# Side-chain swaps in a minibinder against a Dactylosporangium protein

The target was a polyketide cyclase/dehydrase/lipid transport protein from Dactylosporangium, or possibly one domain of it.

Target sequence: MTVDFRDTITIAAPAAVAGDIMKAVQEWPSWTASVSSAVRSRSGPLTVGETVVVTQPKLRPATWTVTEVGAGGFEWRSDSAPGVRNVGGHWASDNGDGTCTAELTLSFAGPLARVVTLLYSRLIRRYIRMEAEGLKRAAEAAAQTS

Starting minibinder, 78 residues: NNLTPEEFEAREQARLKKVLALLTGEIQKNERRALAALERTGKSTEANRQKVRALARAGQAAAEENAPQAVRDYVETE

The predicted pose of the binder on its target:
Amino acid sequence: MTVDFRDTITIAAPAAVAGDIMKAVQEWPSWTASVSSAVRSRSGPLTVGETVVVTQPKLRPATWTVTEVGAGGFEWRSDSAPGVRNVGGHWASDNGDGTCTAELTLSFAGPLARVVTLLYSRLIRRYIRMEAEGLKRAAEAAAQTS
Amino acid sequence: NNLTPEEFEAREQARLKKVLALLTGEIQKNERRALAALERTGKSTEANRQKVRALARAGQAAAEENAPQAVRDYVETE
């Protein structure tokens, strides 16, 4: 069974700007209150196979493994709970007018996915919206200064 | 909110009971479905049944461990 969460937001900045901000995962606490810390296992550009330990308010720490990186963002996976597999997607695409659309996705798969989402779905939706709005603010500020 | 301490505690406990009942029901439903699938596919070995039951027990333990805090957080955000 799979339960999916998705949010989108239009950002007055190029997709590459939003993508770079999303890929700097260690800086997420500076622009979204939904993340308390994000500790990378290595330095340098975000790299497929690296792990990131993410702590969010009211949630247990989760270890995410980066599975895809591109110019517009990245994807990661976590098996942080019994019977639950998560995939998080963070992608921005240009709209052709100097703005971009960021799409933030989180999937829960496995036999206990519905149990976890029944418990946390309101918090999950709130955190995804906070991330989307924080990303918009950060990306628009960055575009104005460059 | 203007609830007395006693009213707040009662509201929190009632919500916790409801949440745990829902989580337990979902865990039991998933366990029944998984055991039935093992039977349908000819894979109902003792080892496979034990894996299914162990996952249900782990899910129940996780629900009981985490639901009190999640309920408190939910009440605070209402």

The site included a helical stretch of the target, where Val115, Val116, Leu118, Leu119 and Tyr120 lay between Arg114 and Arg122. The target's loops contributed Lys58, Arg60, Pro82, Gly83, Pro111 and Leu112, and a strand contributed Ser80 and Ala81.

All structures and outcomes here were computed, and none was confirmed by experiment. Each candidate was made from the best design so far and compared with it, beginning with the starting design, which had no reliably modelled position on the target.

## 1. Histidine in place of Glu78

The predicted effect of histidine in place of the binder's Glu78 was to reduce binding relative to the starting design. The swap removed a negative side chain from the loop at the binder's C terminus. Neither version could be placed on the target with confidence, so there were no contacts to explain the decline. Glu78 stayed.

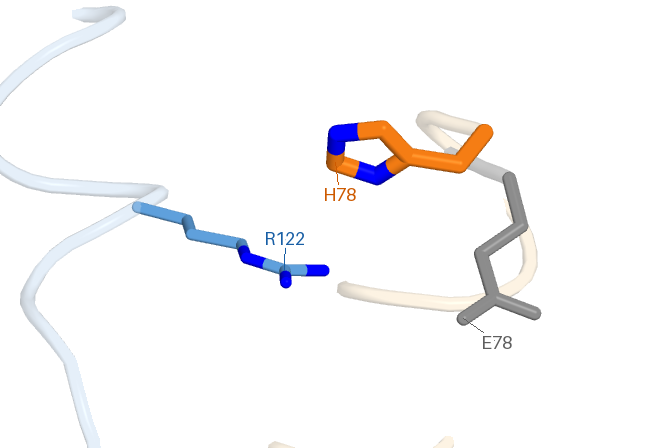
Histidine in place of binder Glu78, near target Arg122, with the old side chain in gray, the new one in orange and the target's residues in blue. Each close-up shows one of several predicted models, with close polar atoms joined by dashes; a bond that most other predictions lack is treated as absent in the text.

## 2. Lysine in place of Leu55

If tested, the candidate with lysine in place of Leu55 would be expected to come out behind the starting design. A branched hydrophobic side chain in the binder's second helix became a flexible, positively charged one. The binder's position was uncertain before and after, leaving the result without a structural explanation. The swap was set aside.

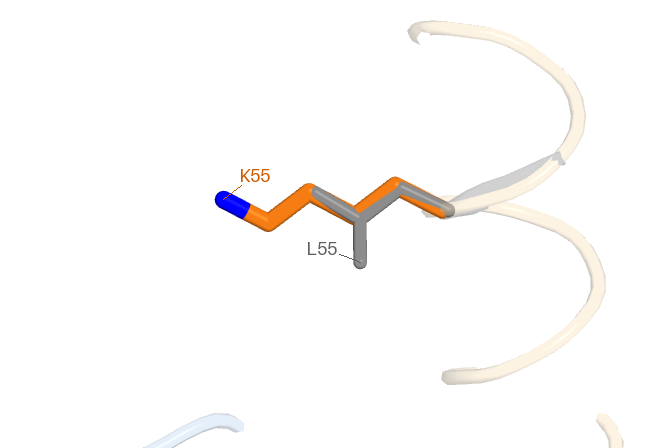
Lysine in place of binder Leu55, with the old binder laid onto the new pose and no target residue close enough to draw.

## 3. Histidine in place of Glu65

The binder was changed by putting histidine in place of Glu65, and what followed was an impairment of predicted binding. This second-helix position lost a negative charge and gained a mostly neutral ring that is generally less favorable in helices. Without a dependable arrangement for either complex, the cause remained open, and Glu65 was retained.

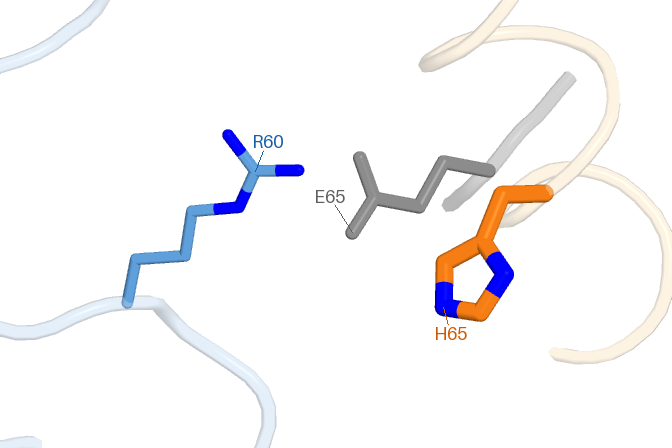
Histidine in place of binder Glu65, shown with target Arg60.

## 4. Serine in place of Asn66

Serine in place of Asn66 probably impaired binding, according to the prediction. The swap shortened a side chain in the binder's second helix while keeping it polar. Again neither version settled convincingly on the target, so no particular interaction could be blamed. The starting design remained the best design so far.

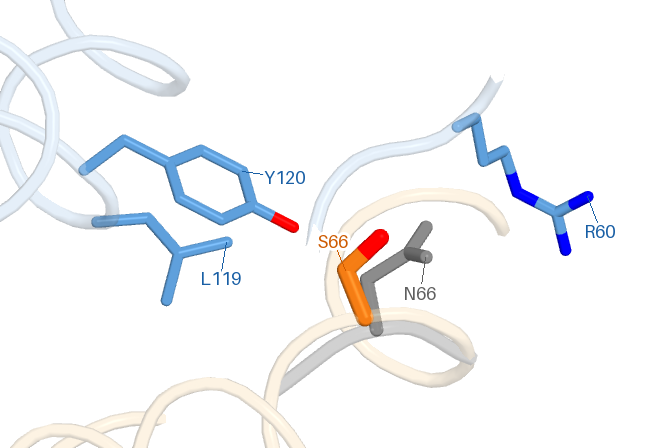
Serine in place of binder Asn66, shown with target Arg60, Leu119 and Tyr120.

## 5. Valine in place of Ala63

With valine in place of Ala63, the binder was predicted to hold the target more tightly. The alanine version had no reliable placement, whereas this candidate could be positioned, with Val63 in its second helix just grazing the target's Val115.

Valine offers more hydrophobic surface than alanine, which plausibly suited that nonpolar neighbor. So light a contact may not have been the whole explanation, however. The swap was carried forward into the new best design so far.

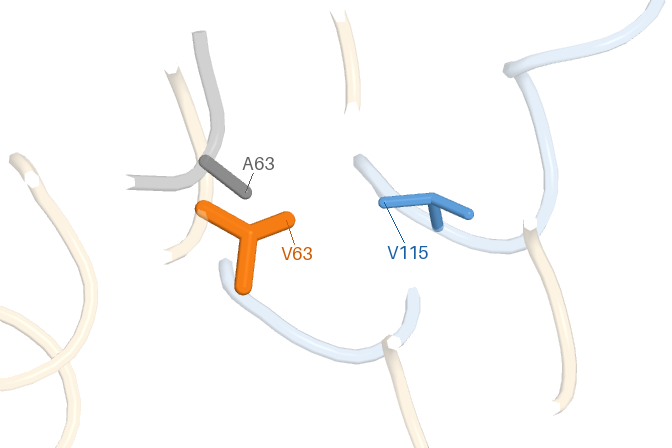
Valine in place of binder Ala63, shown with target Val115.

## 6. Lysine in place of Leu55, alongside Val63

What lysine in place of Leu55 did to computed binding, now in the design carrying Val63, was reduce it sharply. Here the binder's Leu55 rested against the target's Pro82, Gly83, Pro111 and Leu112, a largely nonpolar patch formed by loops. With lysine, the binder lost its defined position.

The patch offered no acidic partner to offset the cost of burying a positive charge, a likely reason that also agreed with the earlier lysine result. Leu55 was kept.

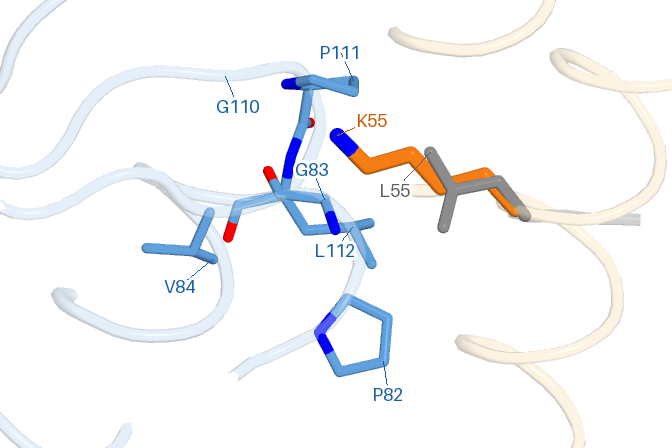
Lysine in place of binder Leu55, laid onto the earlier design's pose, with target Pro82, Gly83, Val84, Gly110, Pro111 and Leu112.

## 7. Aspartate in place of Asn30

Aspartate in place of Asn30 was expected to fall behind the best design so far in a binding test. Asn30, in the binder's first helix, lay against the target's Pro111 and formed a hydrogen bond to its backbone. The aspartate candidate could not be placed reliably.

The two side chains are almost the same shape, but aspartate is charged and cannot donate a hydrogen bond to a backbone carbonyl. A carboxylate beside that carbonyl and the proline ring was probably unfavorable. The swap was dropped.

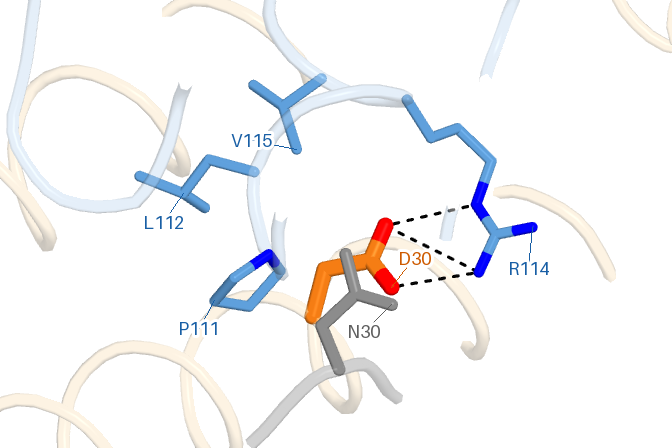
Aspartate in place of binder Asn30, shown with target Pro111, Leu112, Arg114 and Val115.

## 8. Tyrosine in place of Leu55

The binder received tyrosine in place of Leu55, and a large impairment of modelled binding followed. Leucine's fit against the target's Pro82, Gly83, Pro111 and Leu112 gave way to a complex of uncertain arrangement.

Tyrosine has ample nonpolar surface, but it is longer and more rigid than leucine and ends in a hydroxyl. Taken with the lysine results, this suggested that the patch preferred a moderately sized, fully nonpolar side chain. Leu55 stayed again.

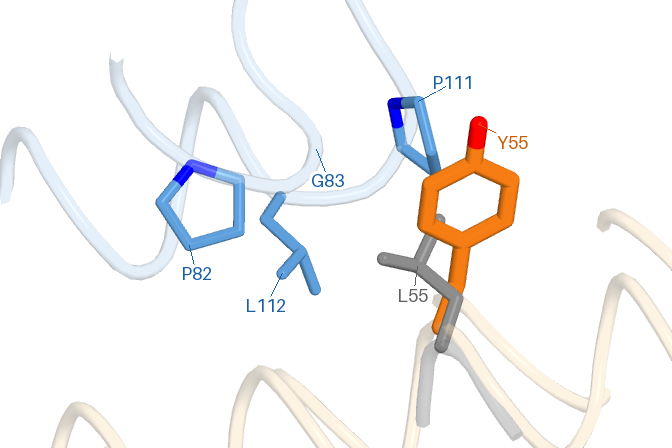
Tyrosine in place of binder Leu55, shown with target Pro82, Gly83, Pro111 and Leu112.

## 9. Tryptophan in place of Asn66

Tryptophan in place of Asn66 probably impaired binding, and by a wide predicted margin. The binder's asparagine had only brushed the target's Tyr120, yet with tryptophan there the binder no longer had a trustworthy placement. The bulky indole may have lacked room beside the target's helix. Serine had also lost ground in the starting design, so smaller was not simply better. Asn66 was retained.

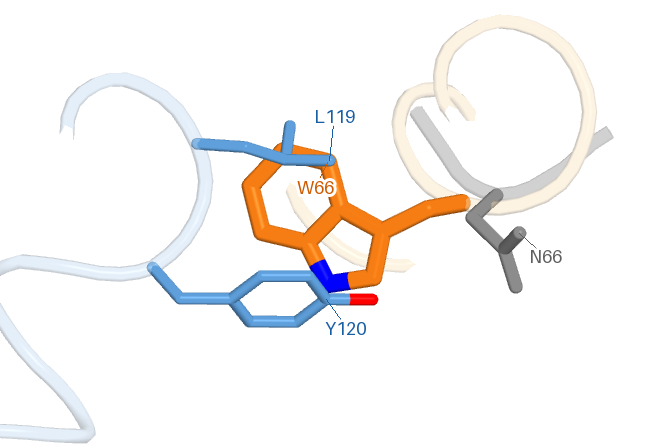
Tryptophan in place of binder Asn66, laid onto the earlier design's pose, with target Leu119 and Tyr120.

## 10. Tryptophan in place of Ala62

Following the swap to tryptophan in place of Ala62, the binder was predicted to bind far more tightly. Ala62, in its second helix, had made no consistent contact with the target. Trp62 lay against the target's Ala81 and Pro82 and reached Val116, Leu119 and Tyr120 on the target's helix. Its broad ring probably filled a hydrophobic space that alanine's methyl group could not span.

Elsewhere, binder Ala58 came into contact with target Pro82, and binder Glu65 met target Arg60 in a salt bridge. Binder Lys29 was no longer close to target Arg114, which may have eased repulsion between positive charges. Contacts from binder Leu55 to target Gly83 and from binder Tyr74 to target Lys58 were lost. Trp62 joined Val63 in the best design so far.

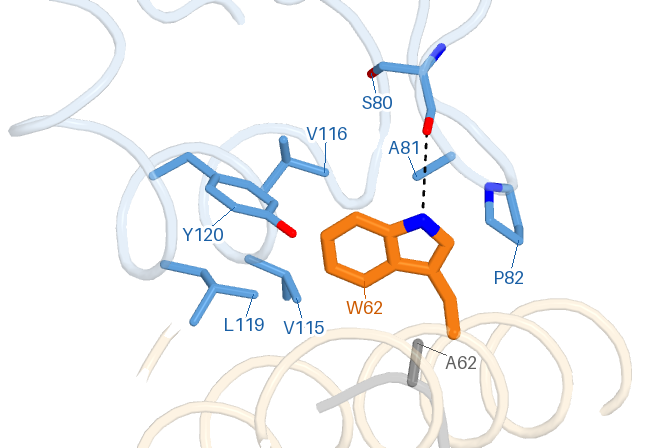
Tryptophan in place of binder Ala62, shown with target Ser80, Ala81, Pro82, Val115, Val116, Leu119 and Tyr120.

## 11. Methionine in place of Asn30

Methionine in place of Asn30 did essentially nothing to predicted binding relative to the best design so far. In this comparison, both binder side chains sat against the target's Pro111 and Leu112, and neither showed a backbone hydrogen bond.

An uncharged side chain covering the loop therefore seemed sufficient, and aspartate's earlier cost may have owed more to its charge than to a missing hydrogen bond. Methionine was not adopted.

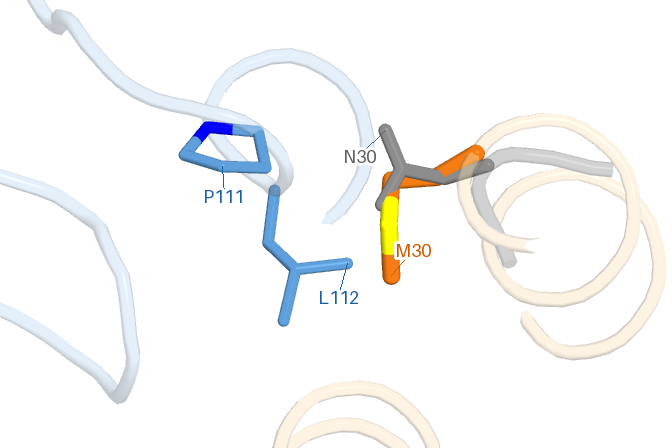
Methionine in place of binder Asn30, shown with target Pro111 and Leu112.

## 12. Valine in place of Glu12

Put to a test, valine in place of Glu12 would be expected to come out ahead of the best design so far. Neither residue at this position in the binder's first helix kept any regular contact with the target, so direct interactions did not explain the gain.

A hydrogen bond appeared elsewhere, between binder Tyr74 and target Arg122. The swap may have subtly changed how the binder's helices sat, though that link was only an inference. Val12 was carried forward with Trp62 and Val63.

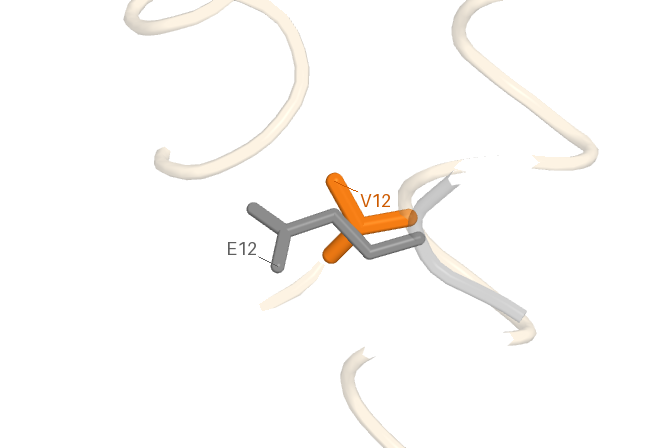
Valine in place of binder Glu12, with no target residue close enough to draw.

## 13. Tyrosine in place of Leu23

The binder was altered with tyrosine in place of Leu23, and the computed consequence was a large loss of binding. Leu23, in the first helix, nestled against the target's Val115, Leu118 and Leu119. Tyrosine kept those neighbors and added hydrogen bonding to the backbone of Leu118 and Leu119.

However, binder Leu22 lost touch with target Leu118, binder Ala67 lost touch with target Leu119, and the hydrogen bond from binder Tyr74 to target Arg122 disappeared. The longer ring probably wedged the surfaces apart, costing more nearby than it gained locally. Leu23 was kept.

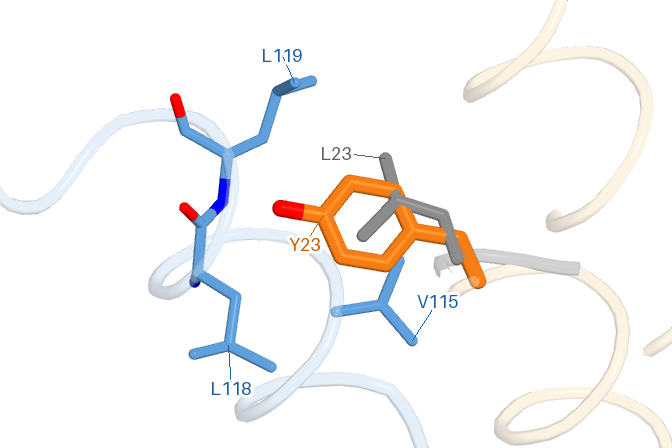
Tyrosine in place of binder Leu23, shown with target Val115, Leu118 and Leu119.

## 14. Histidine in place of Ala70

Histidine in place of Ala70 probably made no difference to binding, as modelled. Ala70, in the binder's second helix, touched the target's Leu119 and Tyr120. Histidine preserved those contacts, reached target Leu123 and formed a hydrogen bond to the backbone of target Leu119. The cost of partly burying a polar ring may have cancelled these additions. Ala70 stayed.

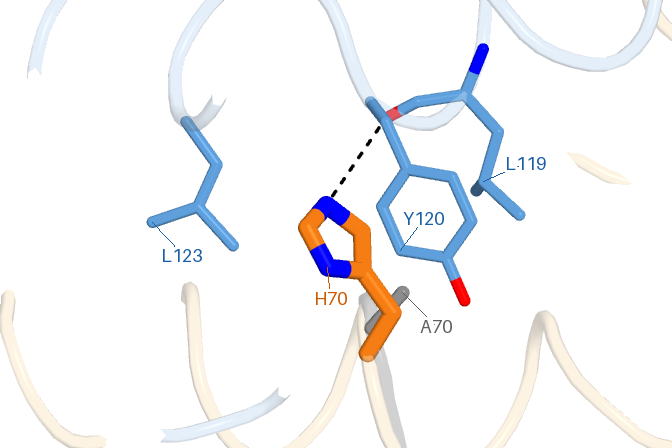
Histidine in place of binder Ala70, shown with target Leu119, Tyr120 and Leu123.

## 15. Methionine in place of Glu76

With methionine in place of Glu76, the binder was expected to bind about as tightly as the best design so far. Glu76, near the end of the second helix, made only glancing contact with the target's Lys58, and methionine had no lasting contact with the target. Despite the opposite charges, the original pairing apparently contributed little. The swap was not taken forward.

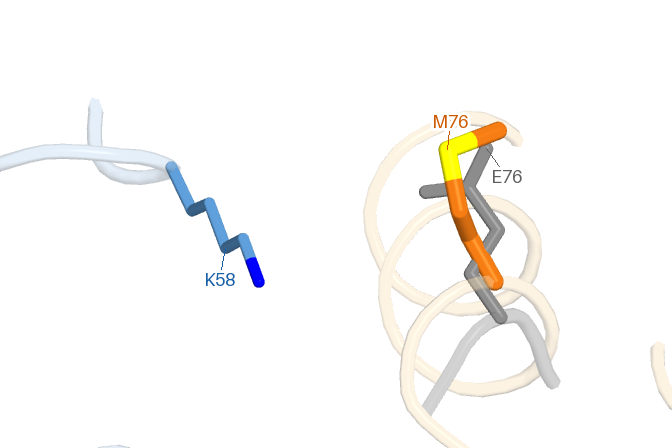
Methionine in place of binder Glu76, shown with target Lys58.

## 16. Leucine in place of Asn66

The effect of leucine in place of Asn66 on predicted binding was essentially nil. The binder's asparagine skimmed the target's Arg60, Leu119 and Tyr120, while leucine leaned more fully on Arg60 alone.

Leucine is close to asparagine in size, whereas the smaller serine and much larger tryptophan had both fared worse. Size may thus have mattered more than polarity, although each swap was made in a different design. Asn66 remained.

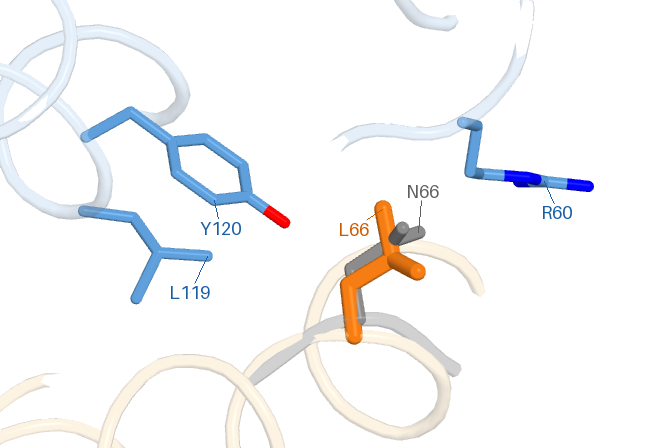
Leucine in place of binder Asn66, shown with target Arg60, Leu119 and Tyr120.

## The best design and what the predictions favored

The best design overall carried valine in place of Glu12, tryptophan in place of Ala62 and valine in place of Ala63. It ranked far above the start in predicted binding, and its interface was modelled with confidence.

Final sequence: NNLTPEEFEARVQARLKKVLALLTGEIQKNERRALAALERTGKSTEANRQKVRALARAGQAWVEENAPQAVRDYVETE

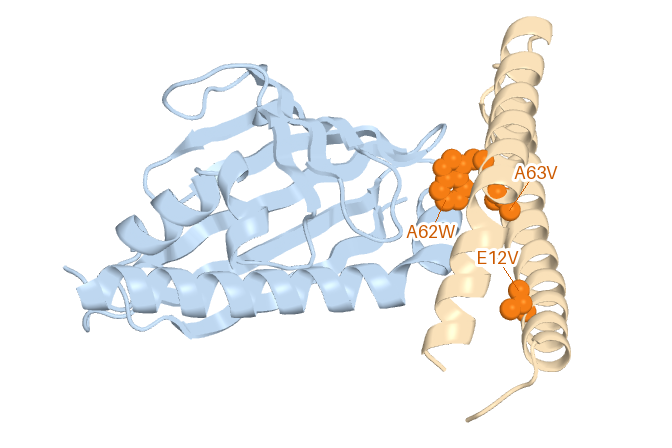
The whole final complex, with the target in pale blue, the binder in pale orange and the side chains that differ from the start as orange spheres.

The predictions favored a hydrophobic center with side chains sized to each position. A large aromatic residue at binder position 62 linked the target's Ala81 and Pro82 to its helix. Leucine suited binder position 23, against target Val115, Leu118 and Leu119, and binder position 55, against target Pro82, Pro111 and Leu112. The binder's Leu22, Ile27, Ala58, Ala67 and Ala70 completed this surface. Valine was preferred at binder positions 12 and 63, although neither was among the main final contacts.

Polar pairings surrounded that center. The binder's Glu26, Glu65 and Asp73 formed salt bridges with the target's Arg114, Arg60 and Lys58, respectively, and binder Tyr74 hydrogen bonded to target Arg122. Support for these came mostly from the modelled structure, since only Glu65 was swapped. Binder Asn30 hydrogen bonded to the backbone of target Pro111 in the final complex, though uncharged methionine served about as well.

The predictions disfavored lysine at binder position 55 and aspartate at 30, both charges facing nonpolar loops, as well as bulky rings at 23, 55 and 66. Extra contacts at binder position 70 brought no net gain. Overall, they favored a closely fitted nonpolar face, with aromatic bulk where there was room for it and acidic side chains facing the target's basic rim.